A nanobody against a KOW domain-containing protein from Blastocystis

An arginine in a loop of the target, a KOW domain-containing protein from Blastocystis, marked the polar edge of a site otherwise rich in aliphatic and aromatic side chains. All structures described here, and all judgments of whether a swap strengthened, weakened or preserved binding, were computed rather than measured.

The target sequence was: MVKCLKSGKVVILTAGKYAGKKAVIVKVNEEGDGKYKFPYAVVCGVARPPRKVYTKMSEKAVAKRTSMRVFTKVVNLQHFMPTRYNVEFDFSALPAKEVAPEEKKAALKKIAQTFQQSYLKQNEITKERTKAGVAYLFKKLHF

The starting nanobody was: EVQLVESGGGLVQAGGSLRLSCVASGIIDSSYILAWYRQPPGNERDWVATIDEDNIAYADSVKGRFTVSRDNAKNTLYLQMNSLEPEDTATYYCWDDERGIWGQGTLVTVSS

Folding the sequences together gives this model.
């Protein structure tokens, strides 16, 4: 169980506001610390998934339809279900410590841009397992 | 294309039980990530449960009362619902999280 939990693992959150939503593990702290007295993971997920785009769309329409809202959250390791999927994203823009709301918003905007580019360029991914993980992460719930 | 068809919904009194089925027209084996969602009347669709080869997870509101399972030989996903409450009234949908496919839904009405 625990050895499968590492940066890049795609998980499904099982509690809270984002229950049922997909997220990516940014880091795992199996021991807890002074702020969190339980084993936890920092996750980053998609609050609003991208919309489908077509080859004939303008660049402006593509950018609008694929813009994403992302979130970050500290979750107890018991409050998500790991999947078999993994992705490779650069999360270095996320601050290691608590920061002002403006700084957090800027960091999440950078991550959203990274997610957007990965979505738009998913057919260019050469590692098949990573390509599958990206496709899975951005699969939109439709009605 | 794979299609999902739910069945087993109906009218039941509080405290009762129902078993929902979701039959897939294609192969669903243990590696597929499958889920149940529900949409209460006039509300958004809520996550209920997810299952894959190693794990099962439930929403807090249904833990201990609902059980998800599957029969891969029949390409069927099940939801056993016990101790039903009026708040469980909803259209229940089967979801293939990897193919991005919904079933048509089956209505469950729990009367007090």
């Amino acid at each position: 169980m625990v050895k499968c939990l590492k940066s890049g693992k795609v998980v499904i959150l099982t509690a809270g506001k984002y229950a049922g939503k997909k997220a990516v593990i940014v880091k795992v702290n199996e021991e807890g610390d002074g702020k969190y007295k339980f084993p936890y993971a920092v996750v980053c997920g998609v609050a609003r998934p991208p919309r489908k785009v077509y080859t004939k769309m303008s660049e402006k329409a593509v950018a609008k339809r694929t813009s994403m809202r992302v979130f970050t959250k500290v979750v107890n390791l018991q409050h998500f279900m790991p999947t078999r999927y993994n992705v490779e994203f650069d999360f270095s823009a996320l601050p290691a410590k608590e920061v002002a709301p403006e700084e957090k918003k800027a960091a999440l905007k950078k991550i959203a841009q990274t997610f957007q580019q990965s979505y738009l360029k998913q057919n260019e991914i050469t590692k098949e397992r990573t390509k599958a993980g990206v496709a899975y992460l951005f699969k939109k719930l439709h009605f | 294309e794979v299609q999902l068809v739910e069945s087993g919904g109906g009218l039941v009194q509080a405290g009762g039980s129902l078993r929902l089925s979701c039959v897939a027209s294609g192969i669903i084996d243990s590696s597929y990530i499958l889920a149940w969602y529900r949409q209460p009347p006039g509300n958004e669709r809520d996550w209920v449960a997810t299952i894959d080869e190693d794990n099962i997870a439930y929403a807090d509101s249904v833990k201990g009362r609902f059980t998800v399972s599957r029969d891969n030989a029949k390409n069927t996903l099940y939801l056993q619902m016990n101790s039903l409450e009026p708040e469980d009234t909803a259209t229940y949908y089967c979801w293939d999280d990897e193919r991005g496919i919904w079933g048509q839904g089956t209505l469950v009405t729990v009367s007090s």

Numbering ran sequentially along each chain, not by an antibody scheme. Each mutant was made from, and compared with, the best design up to that point, called the parent sequence.

The first swap, Ile51Met, replaced a CDR2 residue that only grazed target Met81. With it engineered into the binder, the target was predicted to find a much looser partner. The mutant could not be placed reliably on the target. So marginal a contact did not explain the loss, but the branched isoleucine may have supported the fold of CDR2.

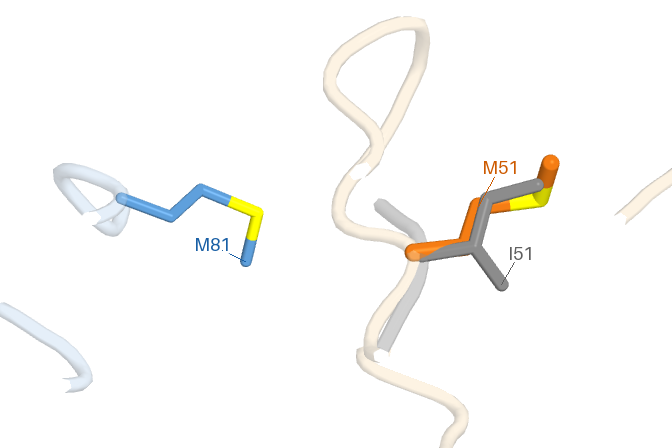
Ile51Met beside target Met81, with the old side chain gray, the new one orange and the target blue. These views use one predicted model apiece and draw its polar contacts as dashes; only those that persist from model to model count as bonds in the text.

Asp52Tyr changed the next CDR2 residue, which rested against target Met81. The resulting binder was modelled as tighter than the parent sequence, and took its place. Tyr52 lay against target Thr83, while binder Ala57 shifted from target Met81 to Thr14 and binder Ile33 lost touch with target Tyr85. A broad ring probably covered this stretch of the target better than a small carboxylate.

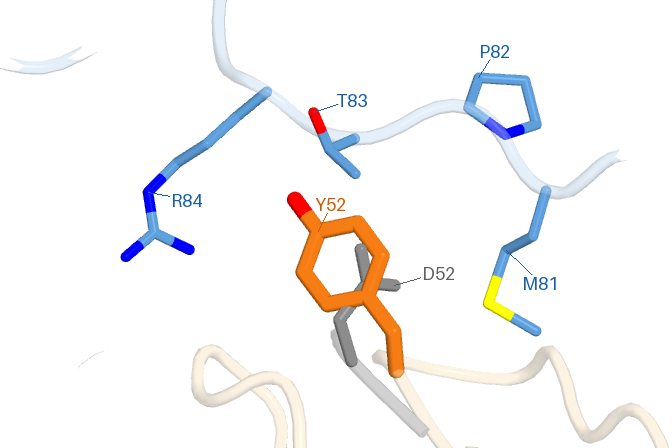
Asp52Tyr with target Met81, Pro82, Thr83 and Arg84.

Tyr52His put a smaller ring in place of the one on target Thr83. Once it was in the sequence, predicted affinity was lower. The histidine merely skimmed target Met81 through Arg84, suggesting that ring size mattered.

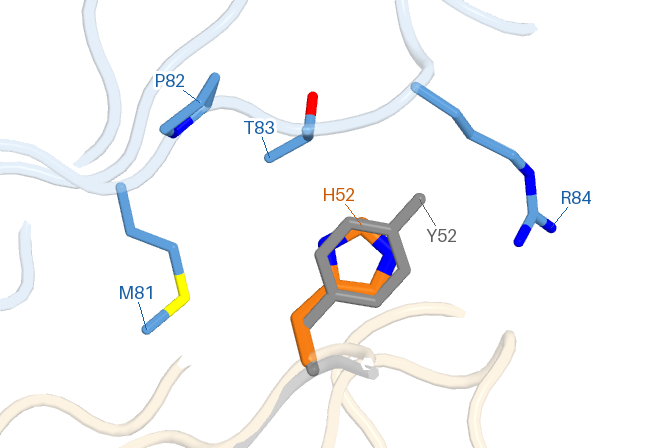
Tyr52His with target Met81 through Arg84.

Arg99Gln and Gly100Glu together altered CDR3 residues at the fringe of target Lys139. The target was expected to find this mutant a far looser partner. No dependable complex emerged. The shift toward negative charge or the loss of a flexible glycine may have disturbed CDR3, but the two swaps could not be separated.

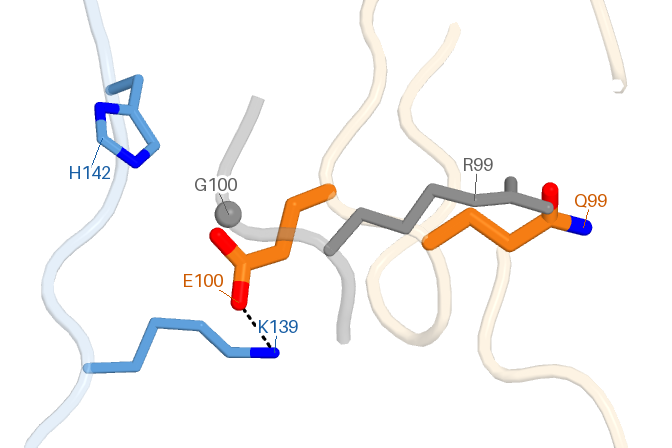
Arg99Gln and Gly100Glu with target Lys139 and His142.

Asp97Ile removed a CDR3 carboxylate that formed a salt bridge with target Lys22 and both leaned on and hydrogen-bonded to target Tyr136. The result was a much weaker binder in the calculation. Its position on the target was uncertain, plausibly because a hydrocarbon side chain could replace neither polar interaction.

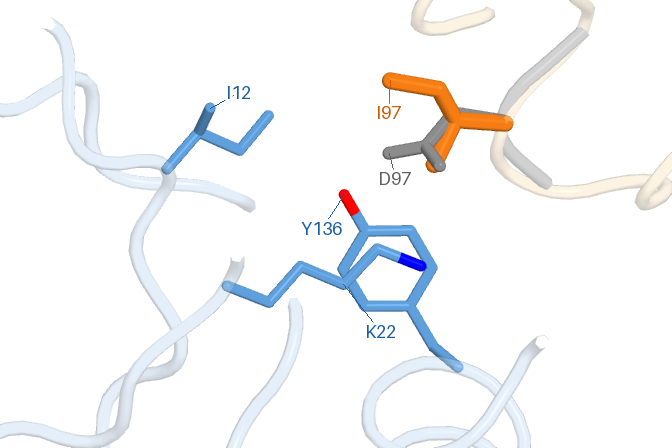
Asp97Ile, laid onto the parent's pose, with target Ile12, Lys22 and Tyr136.

Glu98Ala truncated the neighboring acid, which paired with target Arg84, hydrogen-bonded to target Tyr85 and lay against that ring and target Tyr136. With alanine in place, computed affinity fell steeply. No convincing binding arrangement remained, probably because a methyl group offered the arginine and the tyrosine hydroxyl no partner.

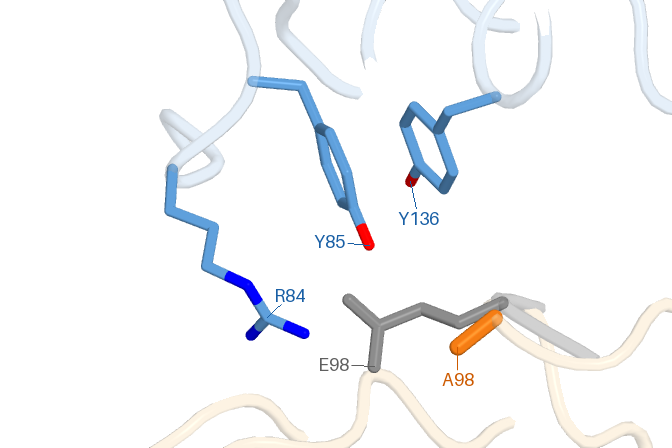
Glu98Ala, laid onto the parent's pose, with target Arg84, Tyr85 and Tyr136.

Ile33Lys and Asp97Leu came together, changing a CDR1 residue seated on target Thr83 and Tyr136 and the acid paired with target Lys22. With both engineered in, the target was predicted to hold the binder far more loosely. The complex could not be modelled with confidence. A charge had entered a nonpolar contact and a salt bridge had lost its acid, and either might have sufficed.

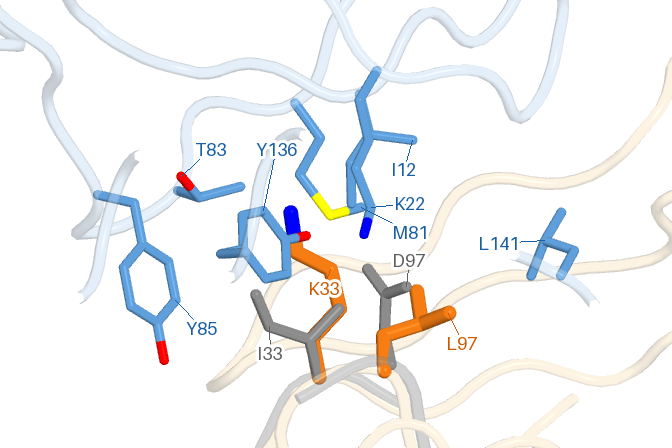
Ile33Lys and Asp97Leu, laid onto the parent's pose, with target residues including Lys22, Thr83, Tyr85 and Tyr136.

Ile56Met altered a CDR2 residue that scarcely reached target Met81. The resulting binder was computed to be looser than the parent sequence. Methionine stayed just as peripheral, while binder Glu98 lost its contact with target Tyr136, so the effect was probably indirect.

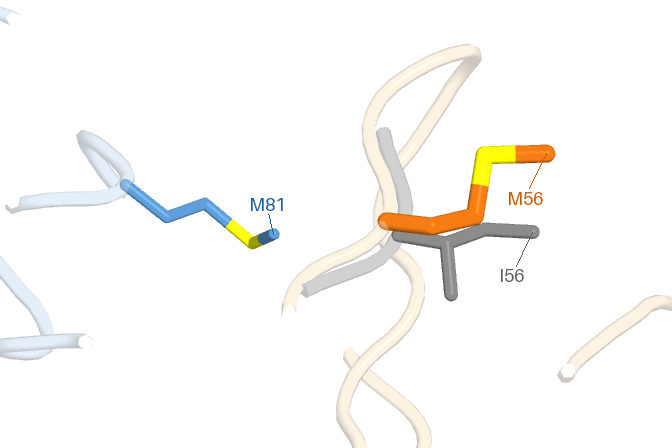
Ile56Met with target Met81.

Ile56Tyr and Arg99Tyr placed rings at two marginal positions, near target Met81 and Lys139 respectively. Once both were present, expected affinity was much lower. The mutant had no trustworthy placement, and the sparse original contacts explained neither the loss nor which swap caused it.

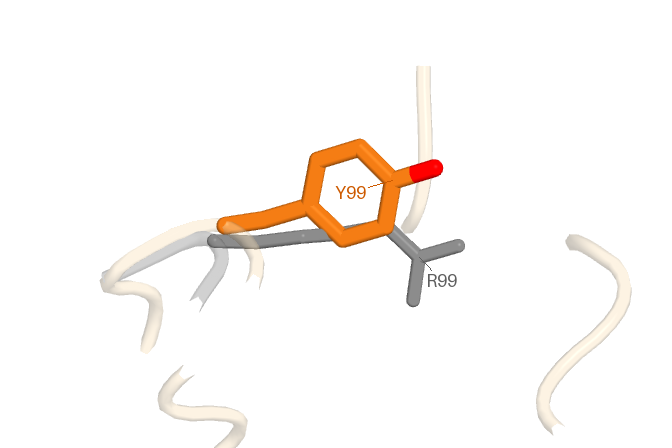
Arg99Tyr, laid onto the parent's pose, with no target residue close enough to draw.

Asp97Asn exchanged the acid facing target Lys22 and Tyr136 for an amide of nearly the same shape. The target was predicted to find this a much looser partner. Again no reliable complex was found. Since asparagine could still form hydrogen bonds yet fared like isoleucine, the negative charge seemed to be what the position required.

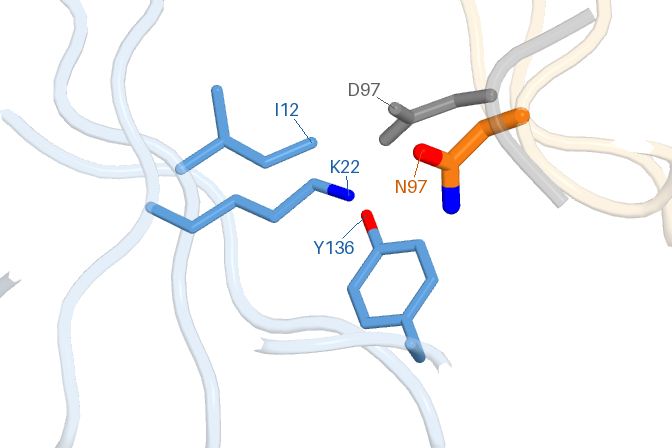
Asp97Asn, laid onto the parent's pose, with target Ile12, Lys22 and Tyr136.

Ser31Tyr and Ala57Gly changed a CDR1 residue whose backbone hydrogen-bonded to target Arg84 and a CDR2 residue touching target Thr14. The resulting binder was modelled as tighter and became the parent sequence. Tyr31 kept the backbone bond, and its side chain both lay along Arg84 and hydrogen-bonded to it, while Gly57 hardly met the target. Aromatic rings pair well with arginine, making Tyr31 a plausible contributor, but neither swap was tested alone.

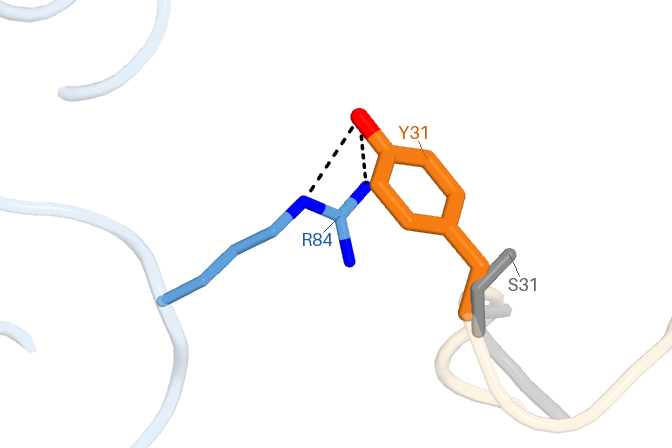
Ser31Tyr with target Arg84.

Ile56Phe returned to the position just within reach of target Met81. With phenylalanine in the sequence, predicted affinity was lower. The contacts were unchanged and gave no explanation. As with methionine, losing the branched isoleucine may have altered the local backbone.

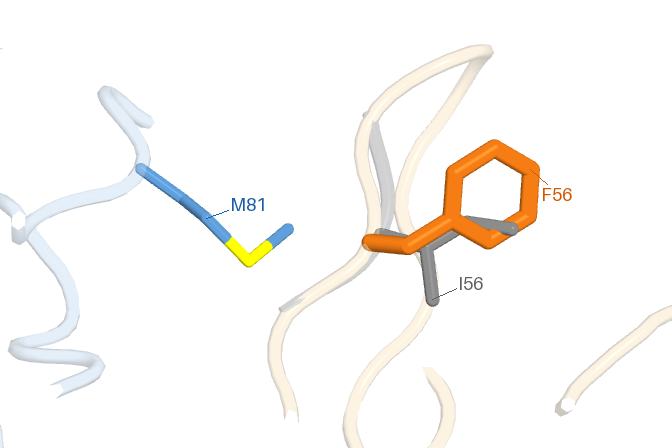
Ile56Phe with target Met81.

Glu98Asp shortened the acid that engaged target Arg84 and Tyr85 and rested on target Tyr136. The target was expected to find this mutant a tighter partner, and it became the parent sequence. Asp98 retained the salt bridge and hydrogen bond but gave up the packing against both tyrosines. That packing was apparently dispensable, and a shorter chain may have held the charge in place with less loss of freedom.

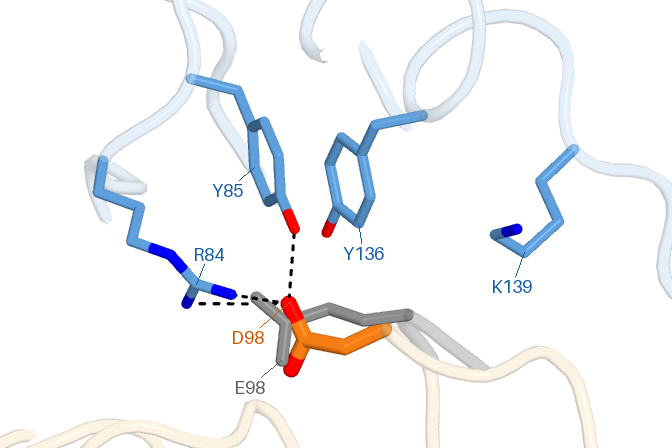
Glu98Asp with target Arg84, Tyr85, Tyr136 and Lys139.

Tyr31Ser and Tyr52His replaced the tyrosines lying on target Arg84 and Thr83. The resulting binder was computed to be far looser than the parent sequence. His52 still touched Thr83, but Ser31 kept only the backbone bond to Arg84. The drop exceeded that of Tyr52His alone, hinting at a role for the ring at 31, although the parent had changed in between.

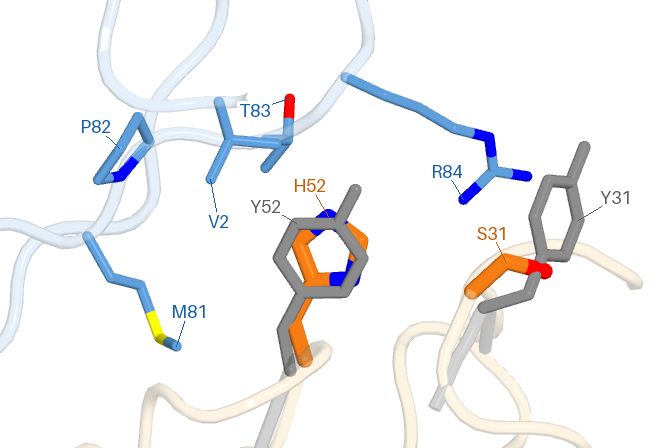
Tyr31Ser and Tyr52His with target Val2 and Met81 through Arg84.

Ile51Pro revisited the isoleucine that sat just before Tyr52 and brushed target Met81. Once proline was present, modelled affinity was much lower. No clear binding geometry survived. Proline lacks a backbone amide hydrogen and fits poorly in strands, and together with the methionine result this suggested a structural role for Ile51.

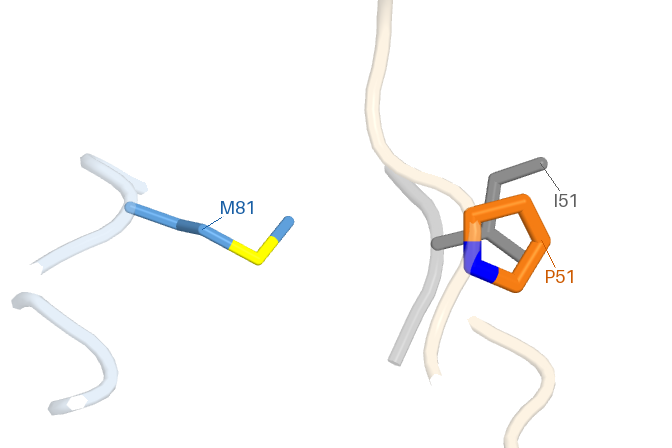
Ile51Pro, laid onto the parent's pose, with target Met81.

Tyr52Glu and Asp98His exchanged the ring on target Thr83 and the acid bound to target Arg84 and Tyr85. With these engineered in, the target was predicted to find a far looser partner. Glu52 formed salt bridges with target Lys3 and Arg84 and bonded to the Arg84 backbone, but His98 made little contact. Binder Tyr31 also lost its side-chain hydrogen bond to Arg84, and binder Asp97 its bond to target Tyr136. The new ion pairs apparently could not make up for what the two swaps removed.

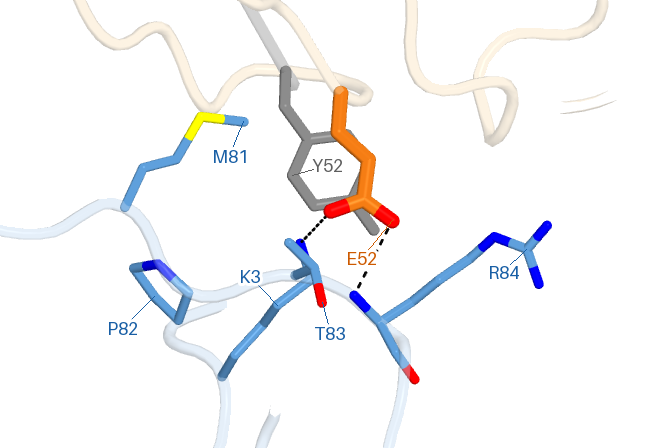
Tyr52Glu with target Lys3 and Met81 through Arg84.

Tyr31Phe removed the hydroxyl from the ring that lay on and hydrogen-bonded to target Arg84. The resulting binder was modelled as about as tight as the parent sequence, which was retained. Phe31 preserved the packing and the backbone bond, so the hydroxyl probably added little.

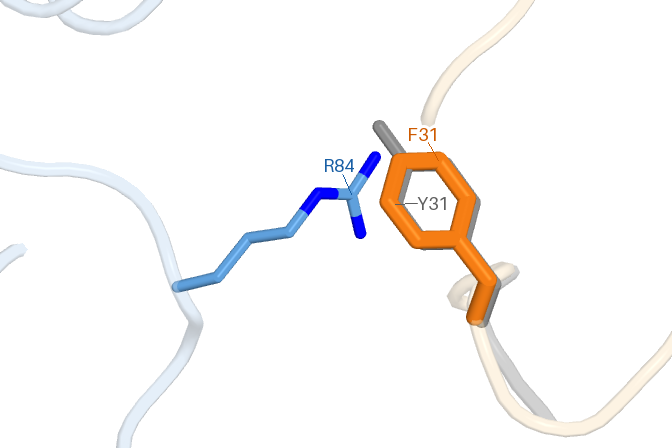
Tyr31Phe with target Arg84.

Tyr31Trp and Tyr52Trp enlarged the rings on target Arg84 and Thr83. With both in the sequence, predicted affinity was essentially unchanged, and the parent was kept. Trp31 lay on Arg84 without the side-chain hydrogen bond, Trp52 spread across target Pro82 through Arg84, and binder Asn55 reached Pro82. Larger rings seemed to be tolerated, but the wider contact brought no net gain.

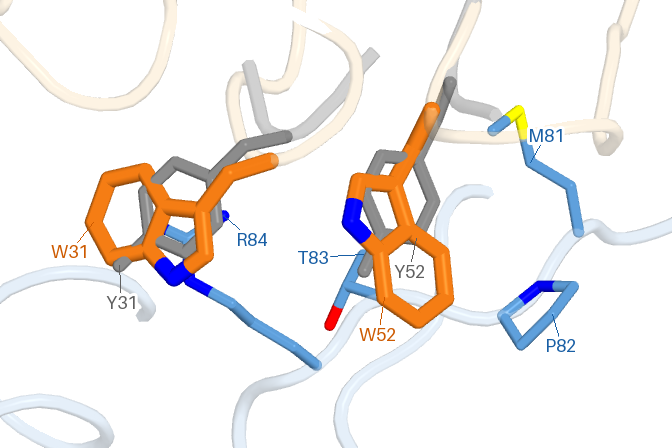
Tyr31Trp and Tyr52Trp with target Met81 through Arg84.

The best design overall carried Ser31Tyr, Asp52Tyr, Ala57Gly and Glu98Asp. It was predicted to bind far better than the starting nanobody, through a confidently modelled interface.

Its sequence was: EVQLVESGGGLVQAGGSLRLSCVASGIIDSYYILAWYRQPPGNERDWVATIYEDNIGYADSVKGRFTVSRDNAKNTLYLQMNSLEPEDTATYYCWDDDRGIWGQGTLVTVSS

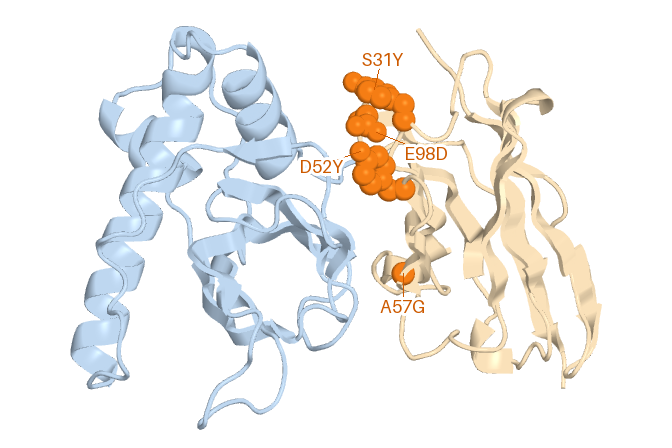
The whole final complex, with the target pale blue, the binder pale orange and the side chains that differ from the start as orange spheres.

The predictions favored a binder with two acids in CDR3: aspartate at 97 for target Lys22 and Tyr136, and aspartate in preference to glutamate at 98 for target Arg84 and Tyr85. They also favored designs with an aromatic ring at 31 against target Arg84, where tyrosine and phenylalanine served alike, and a ring larger than histidine at 52 against target Thr83. Around these, binder Ile33 met target Thr83, Tyr85 and Tyr136, framework Trp47 covered target Thr14, Ala19 and Gly20, and binder Tyr37, Arg45, Trp95 and Trp102 gathered around target Leu141 and Phe143, though none of these was tested singly. The predictions argued against neutralizing either acid, shrinking the ring at 52, changing Arg99 and Gly100 together, or replacing Ile51 or Ile56, which appeared to matter despite hardly meeting the target.